Minibinder variants against an NAD(P)-binding domain-containing protein

A phenylalanine in one of the target's helices marked this site, with several binder side chains gathered against its ring. The target was an NAD(P)-binding domain-containing protein, or possibly one domain of it, and the binder was a 72-residue minibinder. All structures and effects on binding described here were computed by a prediction model, and none was measured in a laboratory.

Target sequence: MQRIAIIGGTGMTGQCAVDYALEKGLTVRLLYRTEATVPERFKSKVQLVQGDVTNYEDVKRLIEGVDGVSVILGTRNKLEATTELSQGTENLIKAMKEAKLSKFSIVMSSFLLRSLNEVPAVFHRLNEEHQRMLDLTKASGLEYIAILPPHIADEPASGYTVTHDEAPGRLVSKFDLGKFIIESLDQPEHYGKVCGIAKAVPKTA

Starting binder: MSEREREIRERWEALTPAEKAAARKLLREARAAMKGNGNPADVFMDVVERLKKKMPGIKFSKKFIDAVGDLL

In silico complex, binder last:
Amino acid sequence: MQRIAIIGGTGMTGQCAVDYALEKGLTVRLLYRTEATVPERFKSKVQLVQGDVTNYEDVKRLIEGVDGVSVILGTRNKLEATTELSQGTENLIKAMKEAKLSKFSIVMSSFLLRSLNEVPAVFHRLNEEHQRMLDLTKASGLEYIAILPPHIADEPASGYTVTHDEAPGRLVSKFDLGKFIIESLDQPEHYGKVCGIAKAVPKTA
Amino acid sequence: MSEREREIRERWEALTPAEKAAARKLLREARAAMKGNGNPADVFMDVVERLKKKMPGIKFSKKFIDAVGDLL
Repeated sequence: MQRIAIIGGTGMTGQCAVDYALEKGLTVRLLYRTEATVPERFKSKVQLVQGDVTNYEDVKRLIEGVDGVSVILGTRNKLEATTELSQGTENLIKAMKEAKLSKFSIVMSSFLLRSLNEVPAVFHRLNEEHQRMLDLTKASGLEYIAILPPHIADEPASGYTVTHDEAPGRLVSKFDLGKFIIESLDQPEHYGKVCGIAKAVPKTA
Repeated sequence: MSEREREIRERWEALTPAEKAAARKLLREARAAMKGNGNPADVFMDVVERLKKKMPGIKFSKKFIDAVGDLL
């Protein structure tokens, strides 16, 4: 990867992904909706693109000439029914196919690996939206990395484990997750995979 | 007061004093942990699992968890 687009890079986890991409020497194109949400430290370091992932033309403009895309969409504690995340995912997949771009990493939730009985009722609508995103991603035919993190903690990087089709643990550092979001774009072993990620487990006390 | 608000209040009032104390701690810790990070469901259930270990005398039934979740 030399040039990547990042969607959701102004959120807490997204900022960690942007910081890691810049540290790695990548050219970063960052989608934002409102200038107030863009960290000051990014304004001189990233290429800013104003737009909304639910607007197809904004997505096309964002990904023009990039080598890959990273997606870290969230609802900012909004629990009501929404289709914004899946609409954005669908727009991206369509625009990527048109541009002949194949590689994207996309963050969802480890609850997609659990039965619905294990999901508290208040989160059922959000879980359904994440399921729609995963279904679209798996049906895309692209070289996706579907990342299903557990609780994302505000703690230092300490190492992580990645598995396929299962959840390896209950917690991951936002810095470790941000690293994997970017690193996975160059890791063919994860292409077309549903990836669980978690903090490396210390030996049982 | 709406019907939804009445239902939430009634579920809360059915909790024992010990359950209410556990519920207040769960709400406080979950809200603090849910600030803009990932899927809030993962965050909420991680806090639930940690509190279960600290409070073995409290039954964290699905009804209790859902009642607390309604207050998020």

That phenylalanine, target F123, formed a nonpolar patch with F111 and P120, near the more polar S109, S110, H151 and R170. The binder's third helix lay across both regions, flanked by the preceding loop and the fourth helix. Each candidate was made from the incumbent, the best design so far, and compared with it.

1. M45R and E49D altered the binder's third helix, where M45 had rested on target F111 and P120, and E49 on target R170. Predicted binding was essentially unchanged, so the starting design stayed. R45 kept the F111 contact and formed a salt bridge with target E118, but sat near target R114, while D49 approached the like-charged E118. Attraction and repulsion may have cancelled.

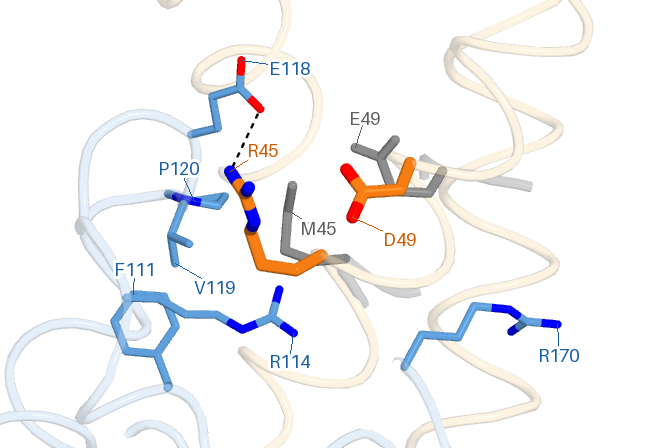
M45R and E49D, with old side chains in gray, new ones in orange, and target residues including F111, R114, E118 and R170 in blue. Only one of the repeated predictions is pictured each time, with dashes for its possible hydrogen bonds; the description keeps to bonds found in a majority of the models.

2. M34Q and G69I changed the second and fourth helices, where M34 had grazed target N77 and F123, and G69 had just reached target V122. The candidate scored below the incumbent and was dropped. Q34 hydrogen-bonded to N77, and I69 leaned on target P120 and V122. However, existing contacts with target P120, A121 and F123 disappeared, which may have outweighed the additions.

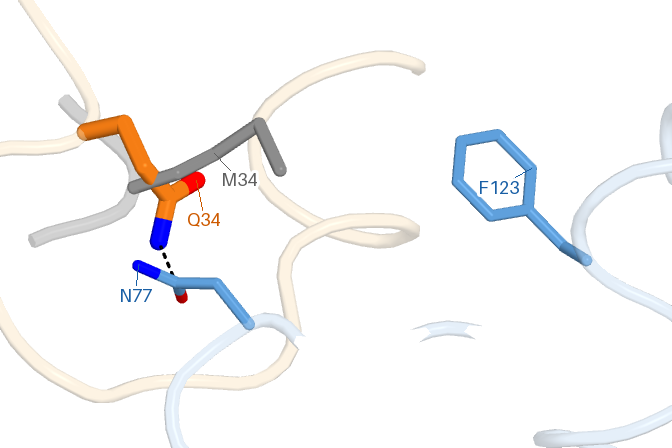
M34Q beside target N77 and F123.

3. G38E added a side chain to the binder loop, where glycine had only brushed target I152. The predicted gain was large, and this became the incumbent. E38 lay against target T13, I72 and G74, hydrogen-bonding to the M12 and T13 backbone and the T13 side chain. Binder N37 and N39 also gained hydrogen bonds to the target backbone. Filling vacant space probably anchored the loop, although the share owed to the carboxylate itself was unclear.

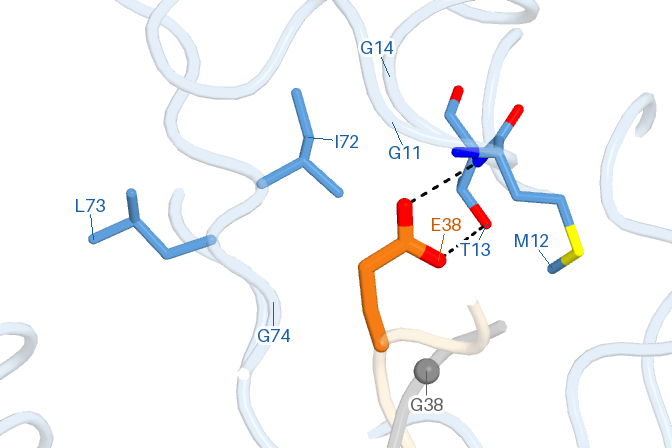
G38E among target M12, T13, I72 and G74.

4. I65K and A67L fell in the fourth helix, where I65 had touched target P120 and A67 had no lasting partner. Together they were predicted to boost binding, and both were carried forward. K65 formed a salt bridge with target E118 and a hydrogen bond to its backbone, while binder M45 and K62 also settled against E118. L67 stayed clear of the target, making lysine the likelier contributor, though neither substitution was tried alone.

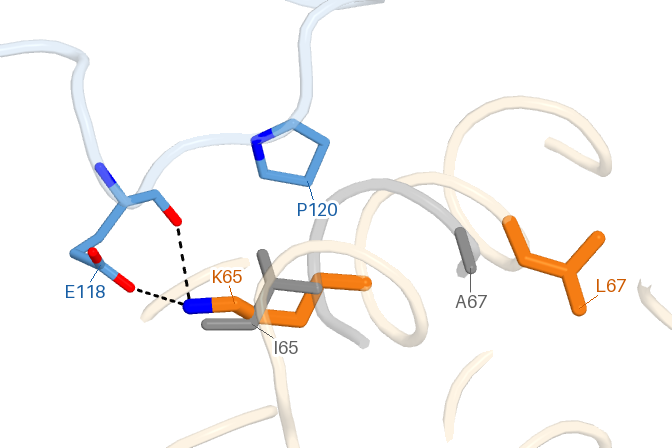
I65K and A67L, shown with target E118 and P120.

5. K35Y replaced a loop lysine that had skimmed target N77, and D42Y replaced a third-helix aspartate that had nestled against target F111, P150 and H151 and paired with R114. Predicted binding was far weaker, and the incumbent stood. The binder could not be placed reliably, so its new contacts were unknown. A bulky ring plausibly did not fit the aspartate's niche, but K35Y could also have contributed.

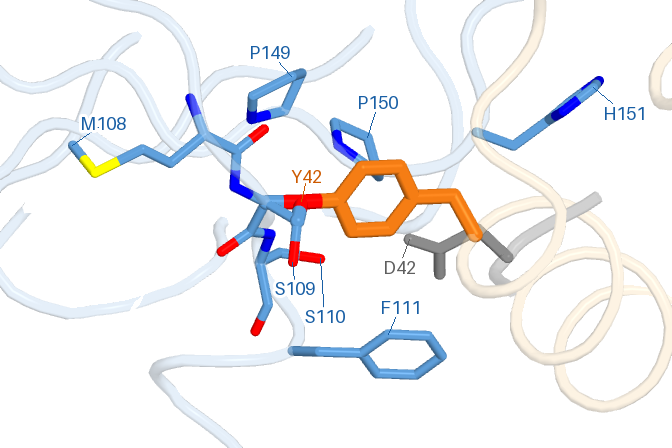
D42Y amid target S109, S110, F111, P150 and H151.

6. D42K and M45R put positive charges on the third helix, where D42 had paired with target R114 and M45 had touched target E118 and V119. This candidate scored far below the incumbent and was discarded. No dependable binding arrangement emerged. Since M45R had been tolerated in the first candidate, suspicion fell on the charge reversal near R114, or on the two positive charges together.

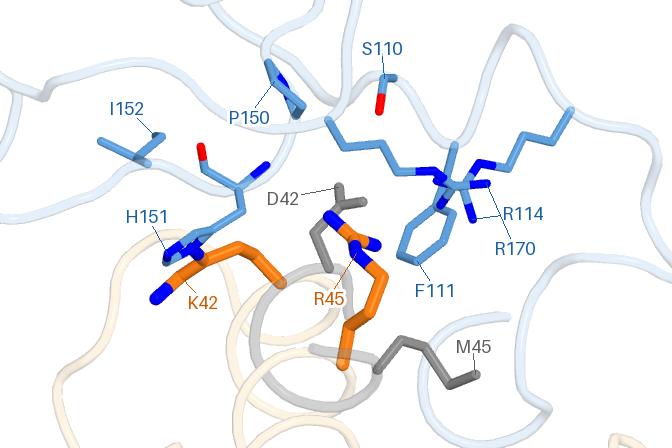
D42K and M45R with target F111, R114, H151 and R170.

7. D46F exchanged a third-helix aspartate that had hydrogen-bonded to target H151 and formed a salt bridge with target R170. It scored about level with the incumbent and was not adopted. The ring lay against target H151 and L171, and binder D42 regained hydrogen bonds to target S109 and S110. The new contacts apparently made up for the lost polar ones without surpassing them.

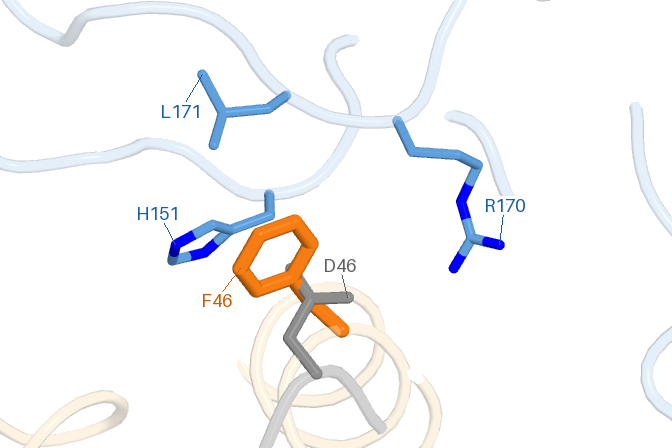
D46F next to target H151, R170 and L171.

8. D42E lengthened the acid that sat by target F111, R114, P150 and H151, while D66L removed a fourth-helix hydrogen bond to the backbone of target A121. The result was a large predicted loss, and neither was kept. E42 retained the R114 salt bridge and hydrogen-bonded to target S110 and the F111 backbone, and L66 met target P120. These reasonable contacts did not explain the loss. The missing A121 bond, or lost neighbouring contacts with target E118 and F123, may have mattered.

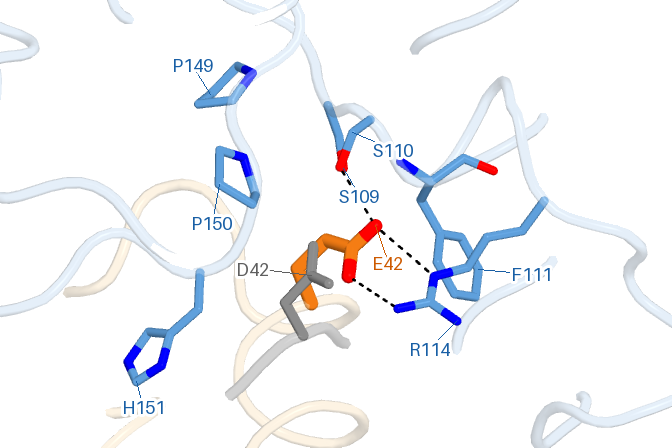
D42E among target S110, F111, R114 and P150.

9. M34F and A41D changed residues on the aromatic patch: M34 had leaned on target F123, and A41, in the third helix, had tucked against target F111 and F123. The pair was predicted to diminish binding sharply and was set aside. The modelled complex was too uncertain to interpret. Burying a carboxylate against aromatic rings seemed the likeliest cost, although crowding by F34 remained possible.

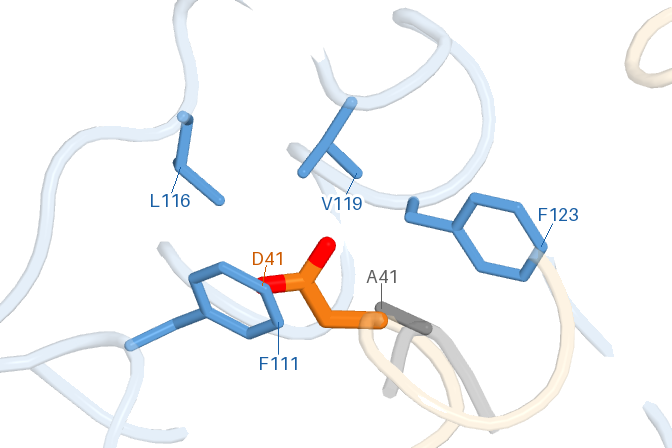
A41D laid onto the earlier design's pose, with target F111, L116, V119 and F123.

10. V43S and D46F both faced target H151, which V43 had touched and D46 had hydrogen-bonded while pairing with target R170. Predicted binding was stronger, and the candidate became the incumbent. S43 hydrogen-bonded to H151, and F46 covered H151 and target L171, although binder D42 lost its salt bridge. Because D46F alone had made little difference, serine appeared to supply the gain, perhaps by restoring a polar partner to the histidine. It was never tried without F46.

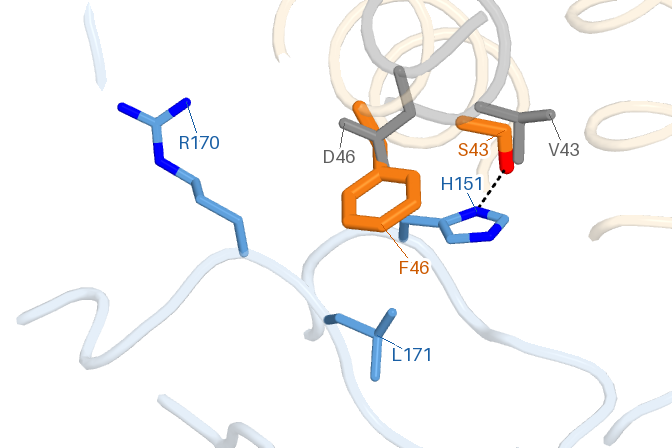
V43S and D46F around target H151, R170 and L171.

11. E49R reversed a charge that had paired with target R170, and K62R altered a fourth-helix lysine lying along target N117, E118 and V119. Predicted binding hardly moved, leaving the incumbent in place. R49 touched R170 despite their like charges, while R62 hydrogen-bonded to the N117 and V119 backbone. Either the effects offset each other or both were small.

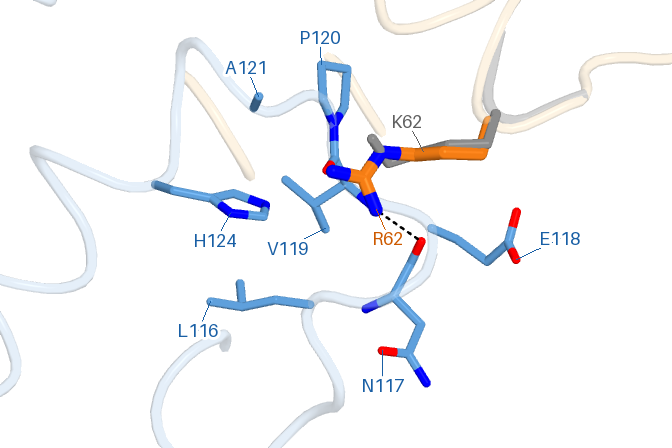
K62R alongside target N117, E118 and V119.

12. F44N and K62T introduced smaller polar side chains where F44, in the third helix, had covered target P120 and F123, and K62 had reached target N117 through V119. A large predicted loss followed, and the incumbent remained. The prediction gave no trustworthy placement. Stripping a ring from the nonpolar patch was a plausible cause, but could not be separated from shortening the lysine.

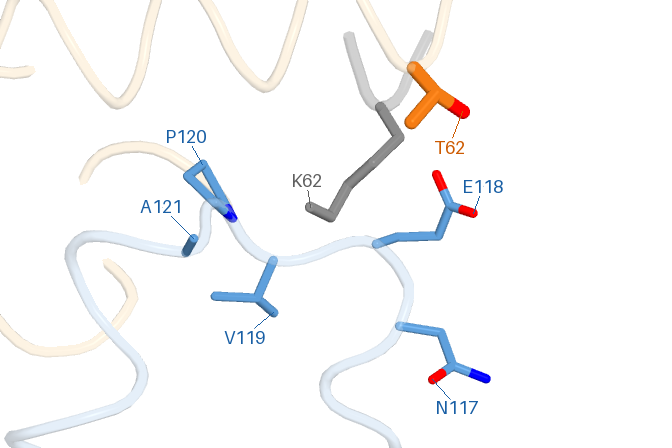
K62T laid onto the earlier design's pose, beside target N117 through A121.

13. M45Y and K65V replaced a methionine resting on target F111, E118 and V119 and the lysine salt-bridged to E118. The candidate scored below the incumbent and went no further. Y45 contacted target F111 and R114, V65 touched only target P120, and binder K62 lost its hold on target N117 and E118. The retreat from E118 probably hurt, with either substitution potentially responsible.

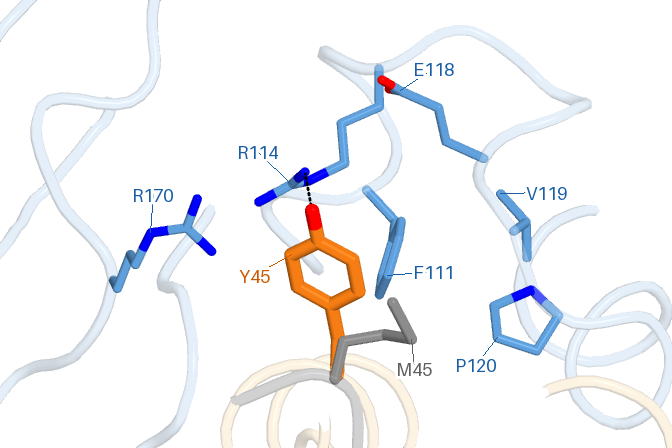
M45Y with target F111, R114, E118 and V119.

14. E38L removed the loop carboxylate that had hydrogen-bonded to target M12 and T13, and E49D shortened the acid paired with target R170. Predicted binding stayed about the same, and the incumbent was retained. D49 preserved the salt bridge, while L38 fitted against target I72, V107 and I152. Nonpolar contact apparently could stand in for the glutamate's hydrogen bonds, suggesting that occupying this pocket mattered more than charge.

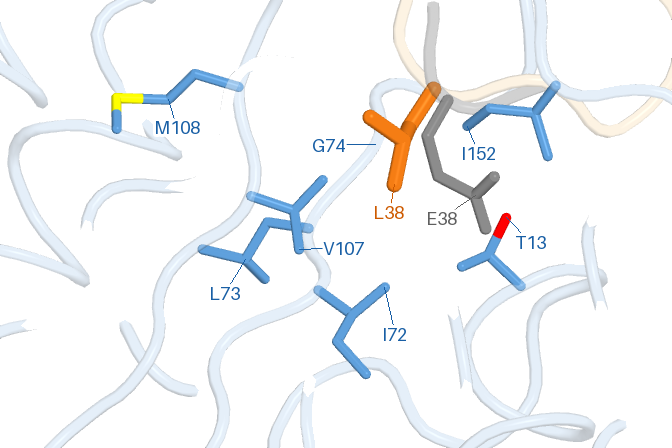
E38L among target T13, I72, V107 and I152.

15. E38W changed the same glutamate, seated against target T13 and I72, while L72Q changed the binder's last residue, which had touched target F123. Predicted binding was much weaker, and both substitutions were abandoned. No reliable structure showed where they went. Tryptophan may have overfilled a pocket that accepted glutamate and leucine, and glutamine may have suited F123 poorly.

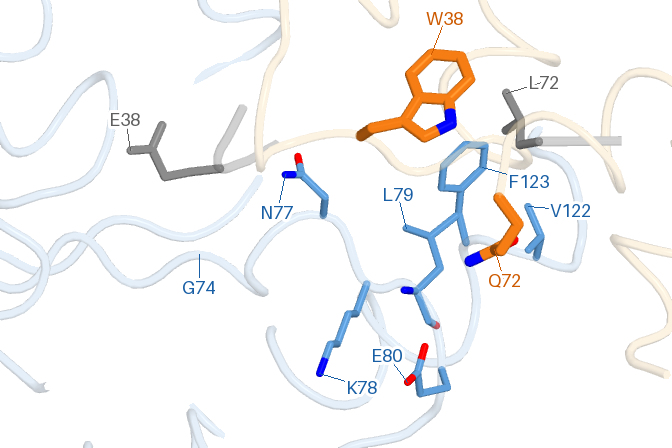
E38W and L72Q laid onto the earlier design's pose, with target G74, N77, L79 and F123.

16. F44M and K62Y replaced the ring on target P120 and F123 and the lysine along target N117 through V119. The pair scored far below the incumbent and was not kept. M44 held only F123, while Y62 lay on target P120, V122 and F123. Binder loop hydrogen bonds to target N77 and M108 were lost, and binder E29 reached target H151. These distant changes suggested that the binder had shifted, perhaps as tyrosine took over surface that F44 had covered.

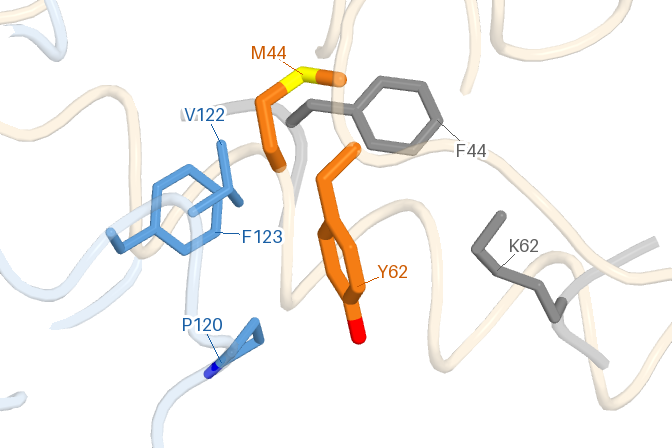
F44M and K62Y with target P120, V122 and F123, the old binder laid onto the new pose.

The best design overall was candidate 10, which carried G38E, V43S, D46F, I65K and A67L. It scored far above the start, and its interface was modelled with confidence.

Final binder: MSEREREIRERWEALTPAEKAAARKLLREARAAMKGNENPADSFMFVVERLKKKMPGIKFSKKFKDLVGDLL

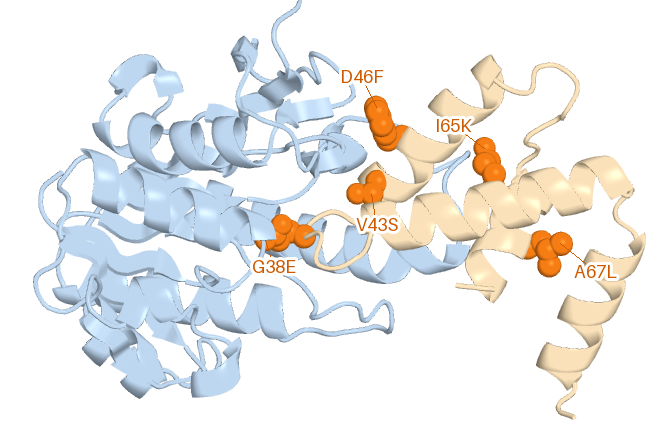
The whole final complex, with the target pale blue, the binder pale orange, and side chains that differ from the start as orange spheres.

The predictions favored an interface carried by the binder's third helix and the loop before it. The clearest preference was for a medium-sized side chain at binder position 38: glutamate bonded to target M12 and T13, and leucine did about as well alongside E49D. Small A41 and aromatic F44 suited the nonpolar patch of target F111, P120 and F123, while the short acid D42 fitted beside target S109 and S110. At target H151, the favored combination was a hydrogen-bonding serine at binder position 43 with phenylalanine at 46. In the fourth helix, long basic side chains at 62 and 65 suited the target loop around E118, and D66 held the backbone of target A121. Binder position 49 appeared tolerant.

The predictions disfavored candidates with a longer, aromatic or positive residue at binder position 42, a charge at 41, tryptophan at 38, no ring at 44, or reduced contact with target E118. Each of these warnings came from paired substitutions, and the one that recurred most was against replacing D42.